Scientist: The target is a bacterial glycoside hydrolase, with this sequence: MHFPRVGLLDTSQRLAHGLAQFGHESGGFRYMEEIWGPTAAQRGYEGRKDLGNTQAGDGVRFKGRGPIQVTGRANYRTYGRAIGIDLERRPDLASVPSIGLMASCAYWSAHNLNSFADRDDVEGLTRAINGGLNGLADRKARLIAARTLLT

The starting minibinder is: DDDRRRRRRDDDDDARRGRRSIREAKILIKLLKEYRRQRRNGTDDDDDDKQQKLFIKIIFALMELFNRMVPLMSNKDAVAKILEELA

Backbone model:
């Protein structure tokens, strides 16, 4: 993958949205890995075909990691291939901050998240990342702070 | 009063951290603007590996800096001291 083509740094609007979403999802980089398990959520990942978690133990092994909280064997494989790192074999590497950020940028590109940022659509962007509007107030607060910093 | 002294010291520490973070932000924003200029004016395939490393370096540094600054932005006294420095 050619990271500059992700386009996240090309405008301050895109970058502000990226900072807000990555910051919220990772708890300010404090939680680069889901809380140690097994938790009920991680047990719920077990056996999920949409995540590719078809081998015993996959729910815990491929728990959320990195700024965008990559979850599931299939996603680890897909974004690992995109960044040139075998994350399916070594999912622990997604917790290394630089590697987790590379995978998050690959996710951002694959889901066309710049389109939401370009429209200043924080709600649509949140739904695309979260599946709902969890933490929308915090994401909006982070977006305002990021704009202030970048302008 | 211990409560008043502790609150005052915490605000001063926040302002000091905020000023350092703003100075770092100015440096990173200058680097970001130079990156954008080079992207617009860059020739094909030269320094492709360097451009990728610079991309990751810039966004990572901004994320770390921004995460340190977000708690400070909620402190009105620290924000006021930062604004005084920027003026």
């Amino acid at each position: 993958m050619h990271f500059p083509r992700v386009g996240l740094l090309d405008t301050s609007q895109r970058l502000a949205h990226g900072l807000a979403q990555f910051g919220h999802e990772s708890g300010g980089f404090r939680y680069m890995e889901e809380i140690w398990g097994p938790t009920a959520a991680q047990r719920g990942y077990e056996g999920r075909k949409d995540l590719g978690n078809t081998q015993a133990g996959d729910g815990v092994r491929f728990k959320g990691r990195g700024p965008i909280q990559v979850t599931g064997r299939a996603n680890y494989r897909t974004y690992g291939r995109a960044i040139g790192i075998d994350l399916e074999r070594r999912p622990d590497l997604a917790s290394v901050p630089s590697i987790g950020l590379m995978a998050s940028c690959a996710y951002w590109s694959a889901h066309n998240l710049n389109s939401f940022a370009d429209r200043d659509d924080v709600e649509g962007l949140t739904r695309a990342i979260n599946g709902g509007l969890n933490g929308l107030a915090d994401r909006k607060a982070r977006l305002i702070a990021a704009r202030t910093l970048l302008t | 009063d211990d409560d008043r002294r502790r609150r005052r010291r915490d605000d001063d520490d926040d302002a000091r951290r905020g000023r350092r973070s703003i100075r770092e932000a100015k440096i990173l924003i200058k680097l970001l603007k130079e990156y954008r200029r080079q992207r617009r004016n860059g020739t094909d395939d030269d320094d492709d590996d360097k451009q990728q490393k610079l991309f990751i370096k810039i966004i990572f540094a901004l994320m770390e800096l921004f995460n340190r600054m977000v708690p400070l932005m909620s402190n009105k006294d620290a924000v006021a001291k930062i604004l005084e420095e920027l003026a």

Colleague: All structures and binding outcomes here are computed predictions, not experimental measurements.

Scientist: The first trial makes the binder swaps Q51I and Q52F in helix 2. Q51 only grazes target P4, while Q52 rests against target H2 and P4. What happens?

Colleague: The pair ranks far lower than the start, which remains the incumbent, our best design so far. F52 moves to target F3 and M102, and I51 finds no lasting partner. Binder R39 loses its hydrogen bond to the target's P4 backbone and approaches the like-charged R5, which may explain part of the cost.

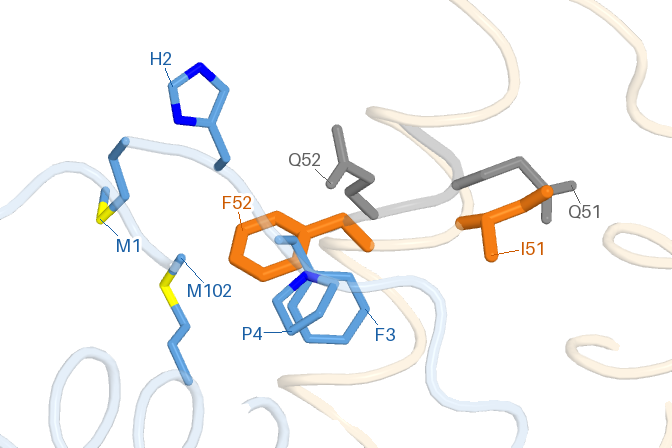
Q52F and Q51I near target H2, F3, P4 and M102, with old side chains gray, new ones orange and target residues blue. Each close-up shows one of several predicted models, with close polar atoms joined by dashes; the text goes by what most predictions agree on, which may be fewer bonds.

Scientist: What about I58T with M63V? On binder helix 2, I58 touches target L9, and M63 reaches target L19, F22, F29, P67 and L101.

Colleague: The calculation strongly disfavors them and cannot place the binder reliably. Plausibly, valine is too short to fill methionine's hydrophobic pocket and threonine too polar beside a leucine, but their effects can't be separated.

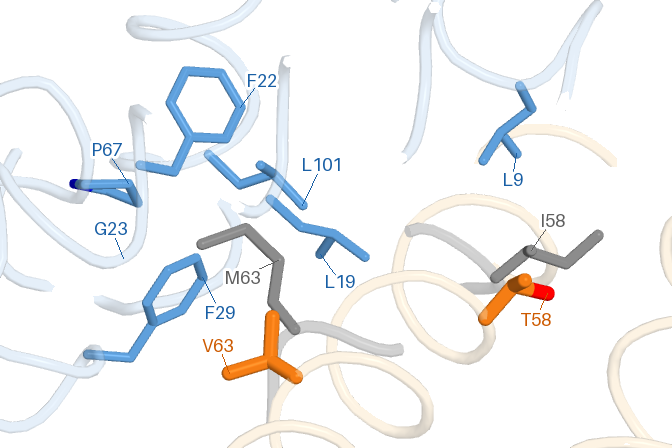
M63V and I58T with target L9, L19, F22, F29 and L101.

Scientist: Next come I29R and F66V. I29, in helix 1, brushes target L149, and F66, in helix 2, lies against target R142, A145 and A146.

Colleague: This design comes out ahead in the prediction and becomes the incumbent. V66 contacts target R142 and A146, while R29 has no stable partner. The binder shifts: its I56 gains target S98, its F60 gains target F29, and its N67 hydrogen-bonds to target R142, though helix 1 loses contacts with target L9 and L15. The smaller valine may let helix 2 settle differently, but neither swap is tested alone.

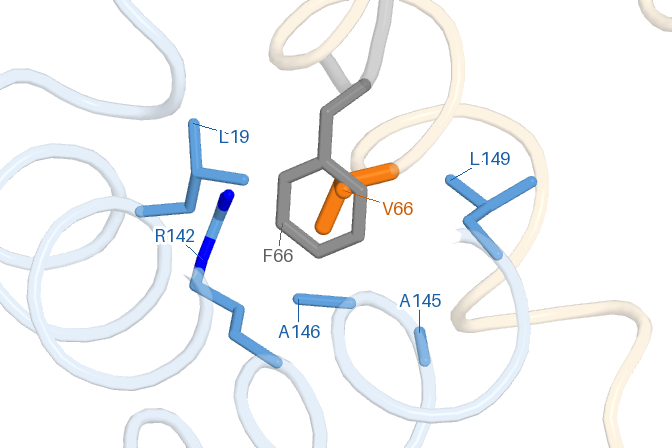
F66V beside target L19, R142, A145, A146 and L149.

Scientist: On that background, how do D49E and L83K fare? Binder D49 has no regular contact, and L83, in helix 3, leans on target T148 and L149.

Colleague: They rank lower and are dropped. E49 remains unengaged, and K83 keeps target T148 but not L149. Lysine probably suits that leucine neighbor poorly, and new salt bridges elsewhere don't rescue the design.

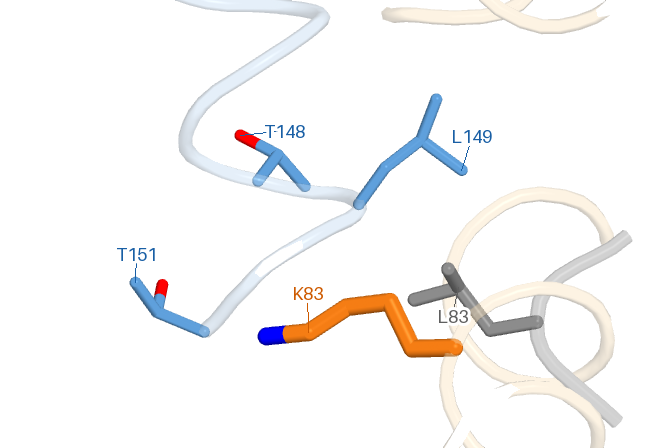
L83K near target T148, L149 and T151.

Scientist: Consider F60M, V70L and M73L, all in helix 2. F60 touches target F29, M32, P97 and L101; V70 meets target A141 and R142; M73 covers target I144, A145 and T148.

Colleague: The ranking is essentially unchanged, so the incumbent stays. M60 retains target F29 and P97, L70 keeps valine's partners, and L73 lets go of target T148. The binder shifts and helix 1 gains contacts, perhaps offsetting the losses.

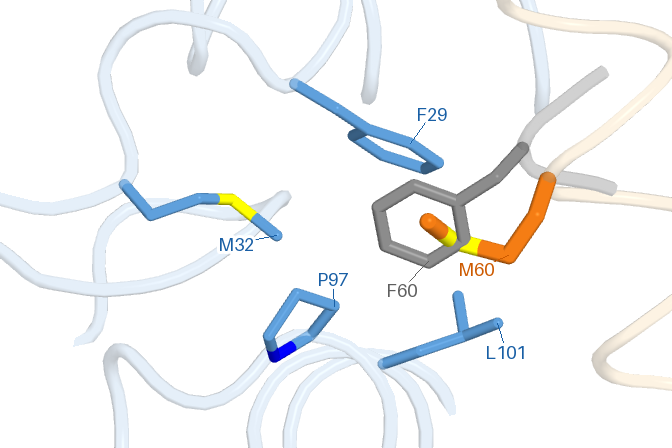
F60M with target F29, M32, P97 and L101.

Scientist: And A15M with N67D? A15, in helix 1, has no lasting contact. N67 sits against target G28 and hydrogen-bonds to its backbone and to target R142.

Colleague: The prediction is about level, and neither is kept. M15 finds no partner. D67 forms a salt bridge with target R142 but loses the backbone bond, as aspartate lacks asparagine's donor group. It looks like an even trade.

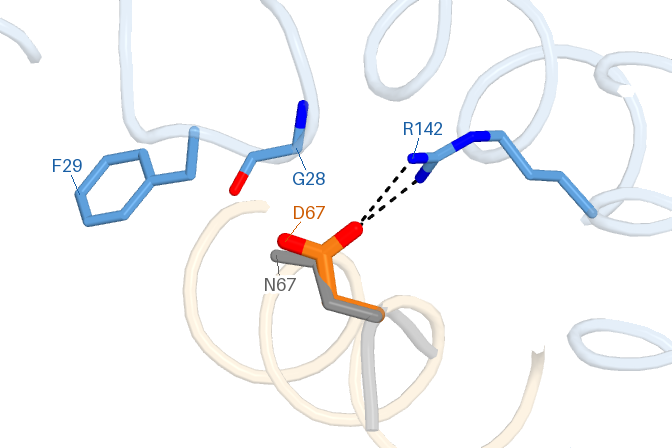
N67D beside target G28, F29 and R142.

Scientist: Suppose N67D, at that same site by target G28 and R142, comes with T43R, at a binder loop position with no steady contact.

Colleague: That roughly ties with the incumbent, which stays. R43 is unengaged, while D67 pairs with target R30 as well as R142. Charge pairing here seems to offer no advantage over asparagine's hydrogen bonds.

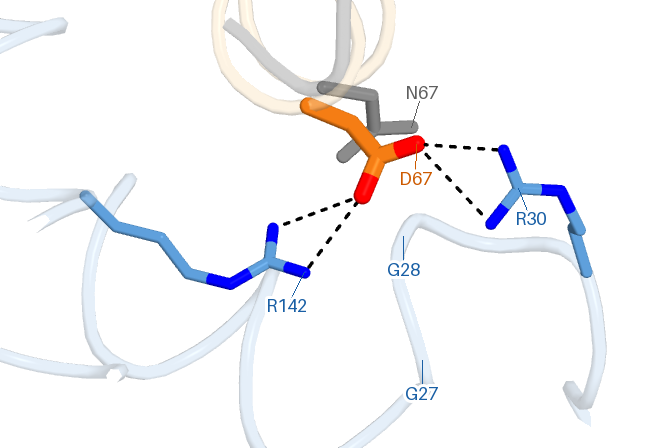
N67D with target G27, G28, R30 and R142.

Scientist: Another trial combines N67A, V70F and L83Y. N67 bonds to target G28 and R142, V70 touches target A141 and R142, and L83 meets target T148 and L149.

Colleague: It is predicted to bind worse. A67 scarcely reaches target G28 and F29, F70 keeps valine's partners, and Y83 hydrogen-bonds to target T148 but loses L149. The binder shifts, separating its F60 from target F29. Losing asparagine's bonds or adding bulky rings could each be responsible.

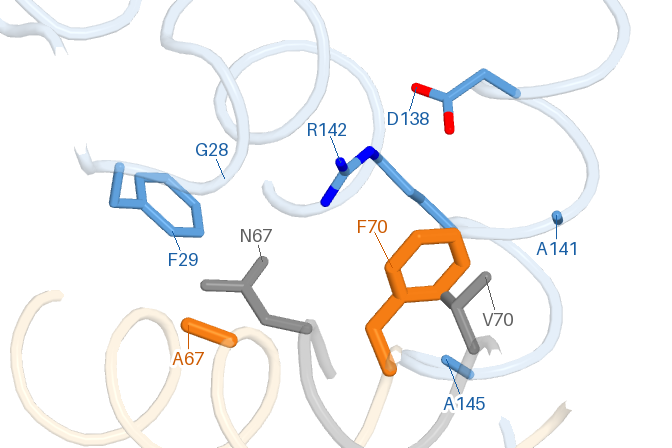
V70F and N67A near target G28, F29, A141 and R142.

Scientist: What of Q51E, L65A and M73L in helix 2? Q51 has no stable partner, L65 touches target L149, and M73 lies along target I144, A145 and T148.

Colleague: The calculation favors this set, and all three enter the incumbent. E51 contacts target F3 and forms a salt bridge with target R5. A65 still meets target L149, and L73 covers target A141, I144 and A145. Binder R29 now hydrogen-bonds to the backbone of target L149 and T151. The salt bridge is an appealing explanation, and alanine may make room for helix 1, but the credit belongs to the combination.

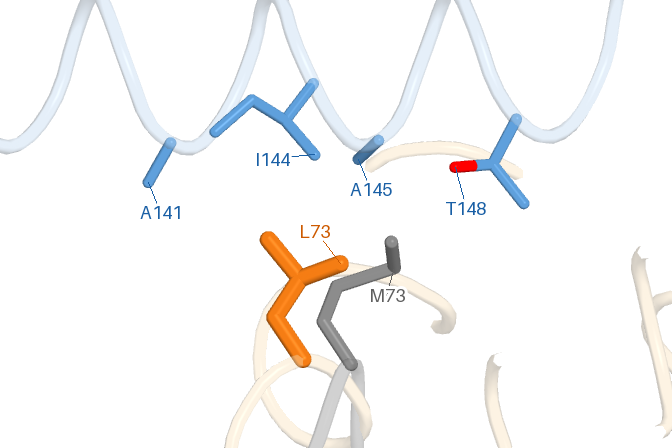
M73L beside target A141, I144, A145 and T148.

Scientist: Now take F55A and M69L, also in helix 2. F55 nestles among target F3, V6, L8, L9, L101, M102 and C105, and M69 touches target A145, T148 and L149.

Colleague: They come out behind in the prediction. L69 preserves methionine's contacts, whereas A55 reaches only target F3 and L9. Vacating that hydrophobic pocket is the likelier cause.

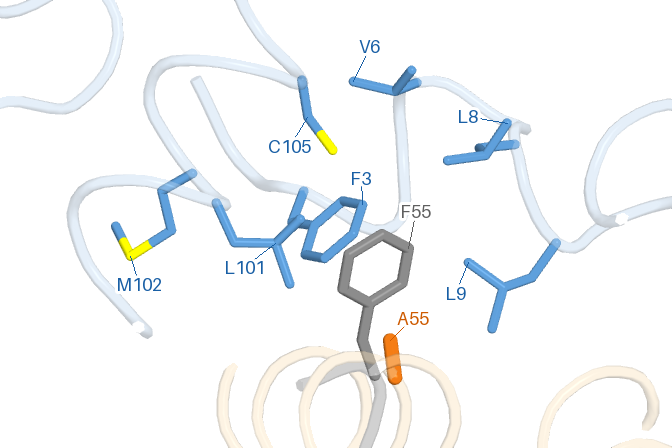
F55A among target F3, V6, L8, L9, L101, M102 and C105.

Scientist: How about Y35L and Q52M? Y35, in helix 1, touches target L9, and Q52 now lies against target F3 and M102.

Colleague: Predicted binding is much worse. Both new residues keep those partners, and M52 adds target M1, so the local contacts don't explain it. Binder F55 does lose target V6 and L8, suggesting a disturbed fit in its pocket.

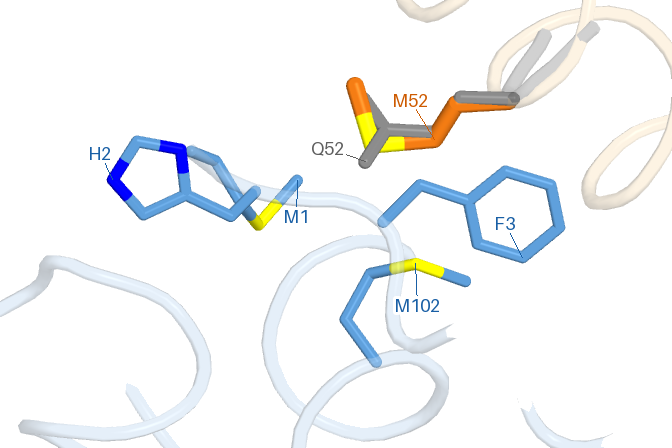
Q52M with target M1, H2, F3 and M102.

Scientist: Turn to R29M, R36T and R39H in helix 1. R29 bonds to the target backbone at L149 and T151, and R36 at L9. R39 forms a salt bridge with target D10, close to target R5.

Colleague: This trial ranks far below the incumbent. M29 contacts target L15 instead, while T36 and H39 have no lasting partners. Giving up the arginines' long-reaching polar interactions probably outweighs any relief of repulsion from target R5.

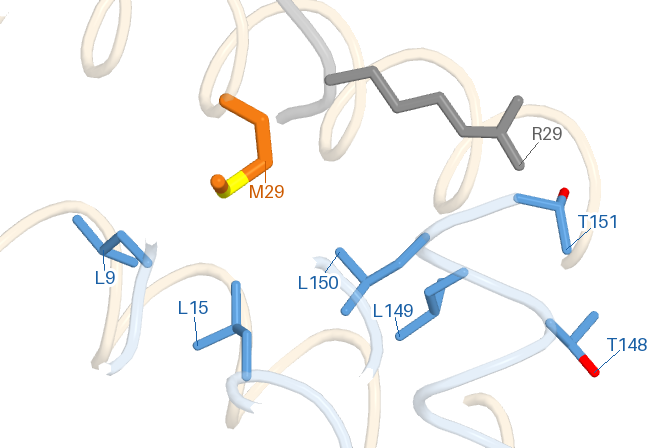
R29M near target L15, L149, L150 and T151.

Scientist: What do R39K and V70L do? R39 sits by target D10 and R5, and V70 now touches only target R142.

Colleague: They make little difference to the ranking and aren't adopted. K39 keeps the salt bridge to target D10 without crowding R5, and L70 adds target A141. Either positive side chain apparently serves at binder position 39.

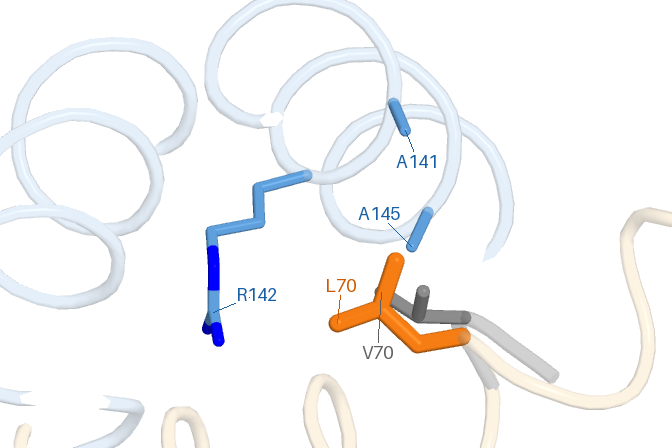
V70L beside target A141, R142 and A145.

Scientist: Then R29Y with R36M? R29 holds the target's end, from L149 to T151, and R36 bonds to the backbone of target L9.

Colleague: The pair is disfavored by the calculation. Y29 bonds to the backbone of target S12 and touches L15 and L150, while M36 rests on target P4 and L9. These contacts seem not to replace the arginines' hydrogen bonds, and binder L32 and Y35 lose contacts too.

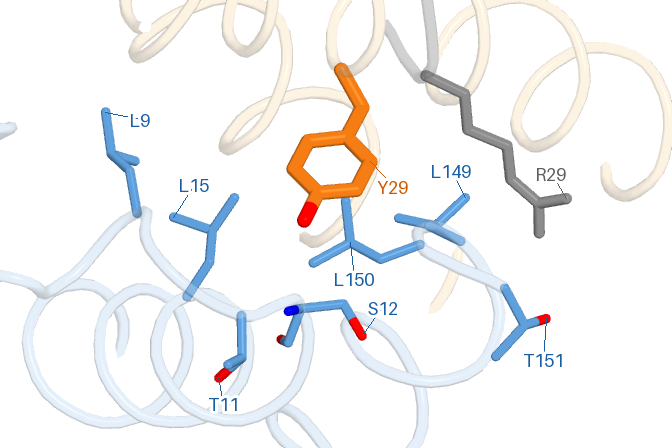
R29Y with target S12, L15, L149, L150 and T151.

Scientist: Take L32F, R36M and F55K together. L32, in helix 1, touches target L9 and L15, R36 bonds to target L9, and F55 occupies the pocket around target F3, L8 and M102.

Colleague: The design falls far behind in the prediction. F32 keeps only target L9, M36 skims target D10, and K55 retains just target F3 and L9. A charge in that hydrophobic pocket is probably costly, although the other swaps may contribute.

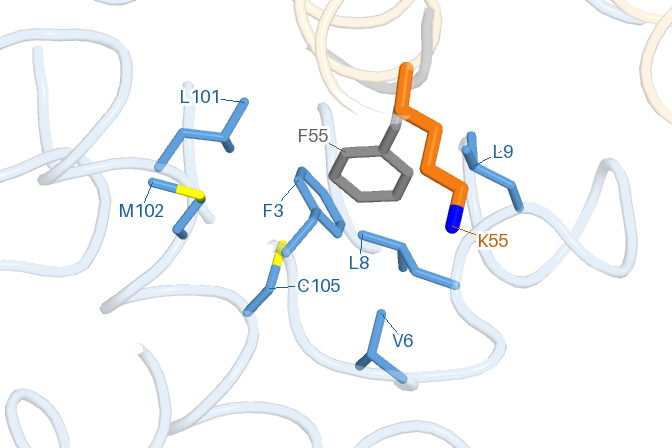
F55K among target F3, V6, L8, L9, L101, M102 and C105.

Scientist: And L32I with R39K? L32 lies against target L9 and L15, and R39 pairs with target D10 near R5.

Colleague: They rank about even with the incumbent, which is retained. I32 keeps target L15 but not L9, and K39 preserves the salt bridge. Conservative changes appear tolerable at both positions.

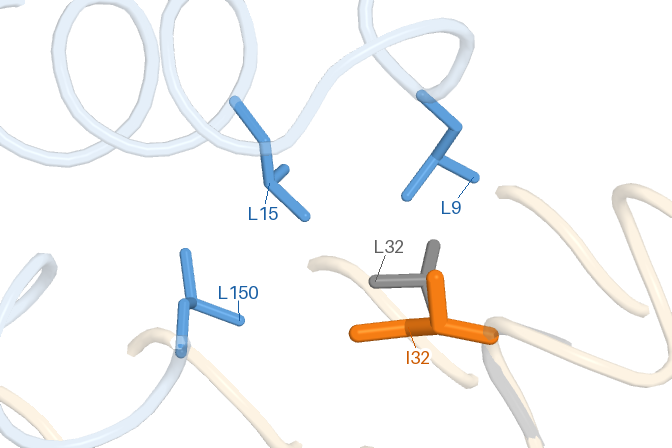
L32I near target L9, L15 and L150.

Scientist: What happens with E51Q and L83F? E51 touches target F3 and pairs with target R5, while L83 contacts target T148.

Colleague: The variant ranks lower. Q51 still touches target F3 but loses the salt bridge, and F83 has no steady partner. This fits a role for the negative charge, though the contact lost at binder position 83 could also matter.

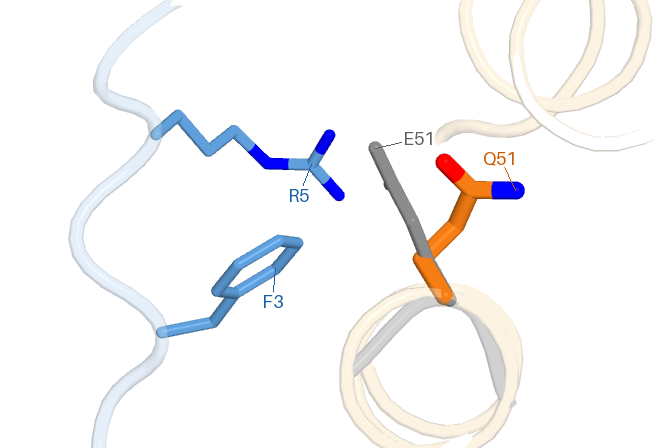
E51Q beside target F3 and R5.

Scientist: How do R29H, F55Y and N67F compare? R29 bonds to target L149 and T151, F55 fills the pocket by target F3 and C105, and N67 bonds to target G28 and R142.

Colleague: They are heavily disfavored by the calculation, with no trustworthy placement from which to read contacts. Histidine's shorter reach, a hydroxyl in a hydrophobic pocket and a ring replacing a hydrogen-bonding amide are all possible causes.

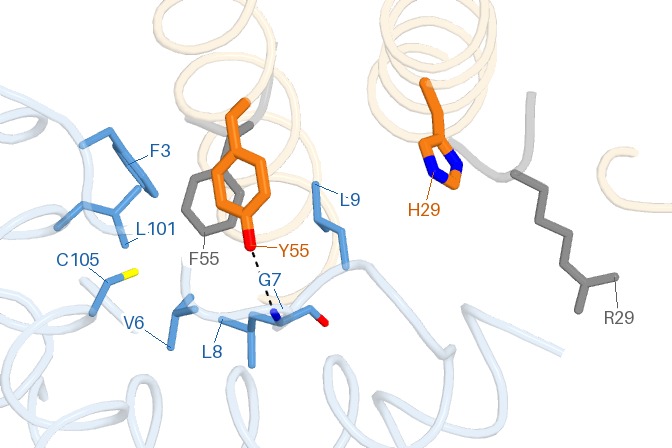
F55Y and R29H with target F3, V6, L8, L9, L101 and C105.

Scientist: Which design is best overall?

Colleague: The one carrying I29R, Q51E, L65A, F66V and M73L. It ranks far higher than the start, and its interface is predicted with confidence: DDDRRRRRRDDDDDARRGRRSIREAKILRKLLKEYRRQRRNGTDDDDDDKEQKLFIKIIFALMEAVNRMVPLLSNKDAVAKILEELA

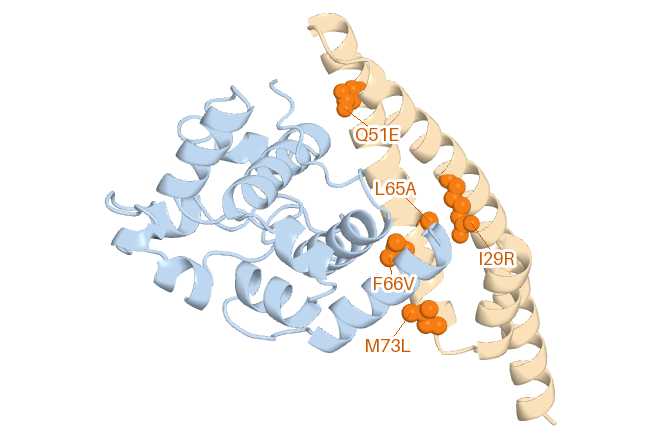
The whole final complex, with the target pale blue, the binder pale orange and side chains that differ from the start as orange spheres.

Scientist: So what does this target want from a binder?

Colleague: The predictions favor a hydrophobic face on binder helix 2, with phenylalanine at 55 in the pocket around target F3, L8 and M102, and a long methionine at 63 by target L19, F22 and F29. Binder I56, I58, I59, F60 and L62 complete that face. Toward the target's last helix, the favored design has small residues at 65 and 66 and aliphatic ones at 69, 70, 73 and 83.

Around this core, the predictions favor matched polar groups: glutamate at binder position 51 for target R5, arginine or lysine at 39 for target D10, arginines at 29 and 36 for the target backbone, and asparagine or aspartate at 67 for target R142. Because the swaps come in groups, each preference is an inference. The designs that rank lower suggest avoiding a small or charged residue at 55, a shortened side chain at 63, hydrophobic replacements at 52 or 67, charged or aromatic ones at 83, and removal of the arginines at 29 and 36.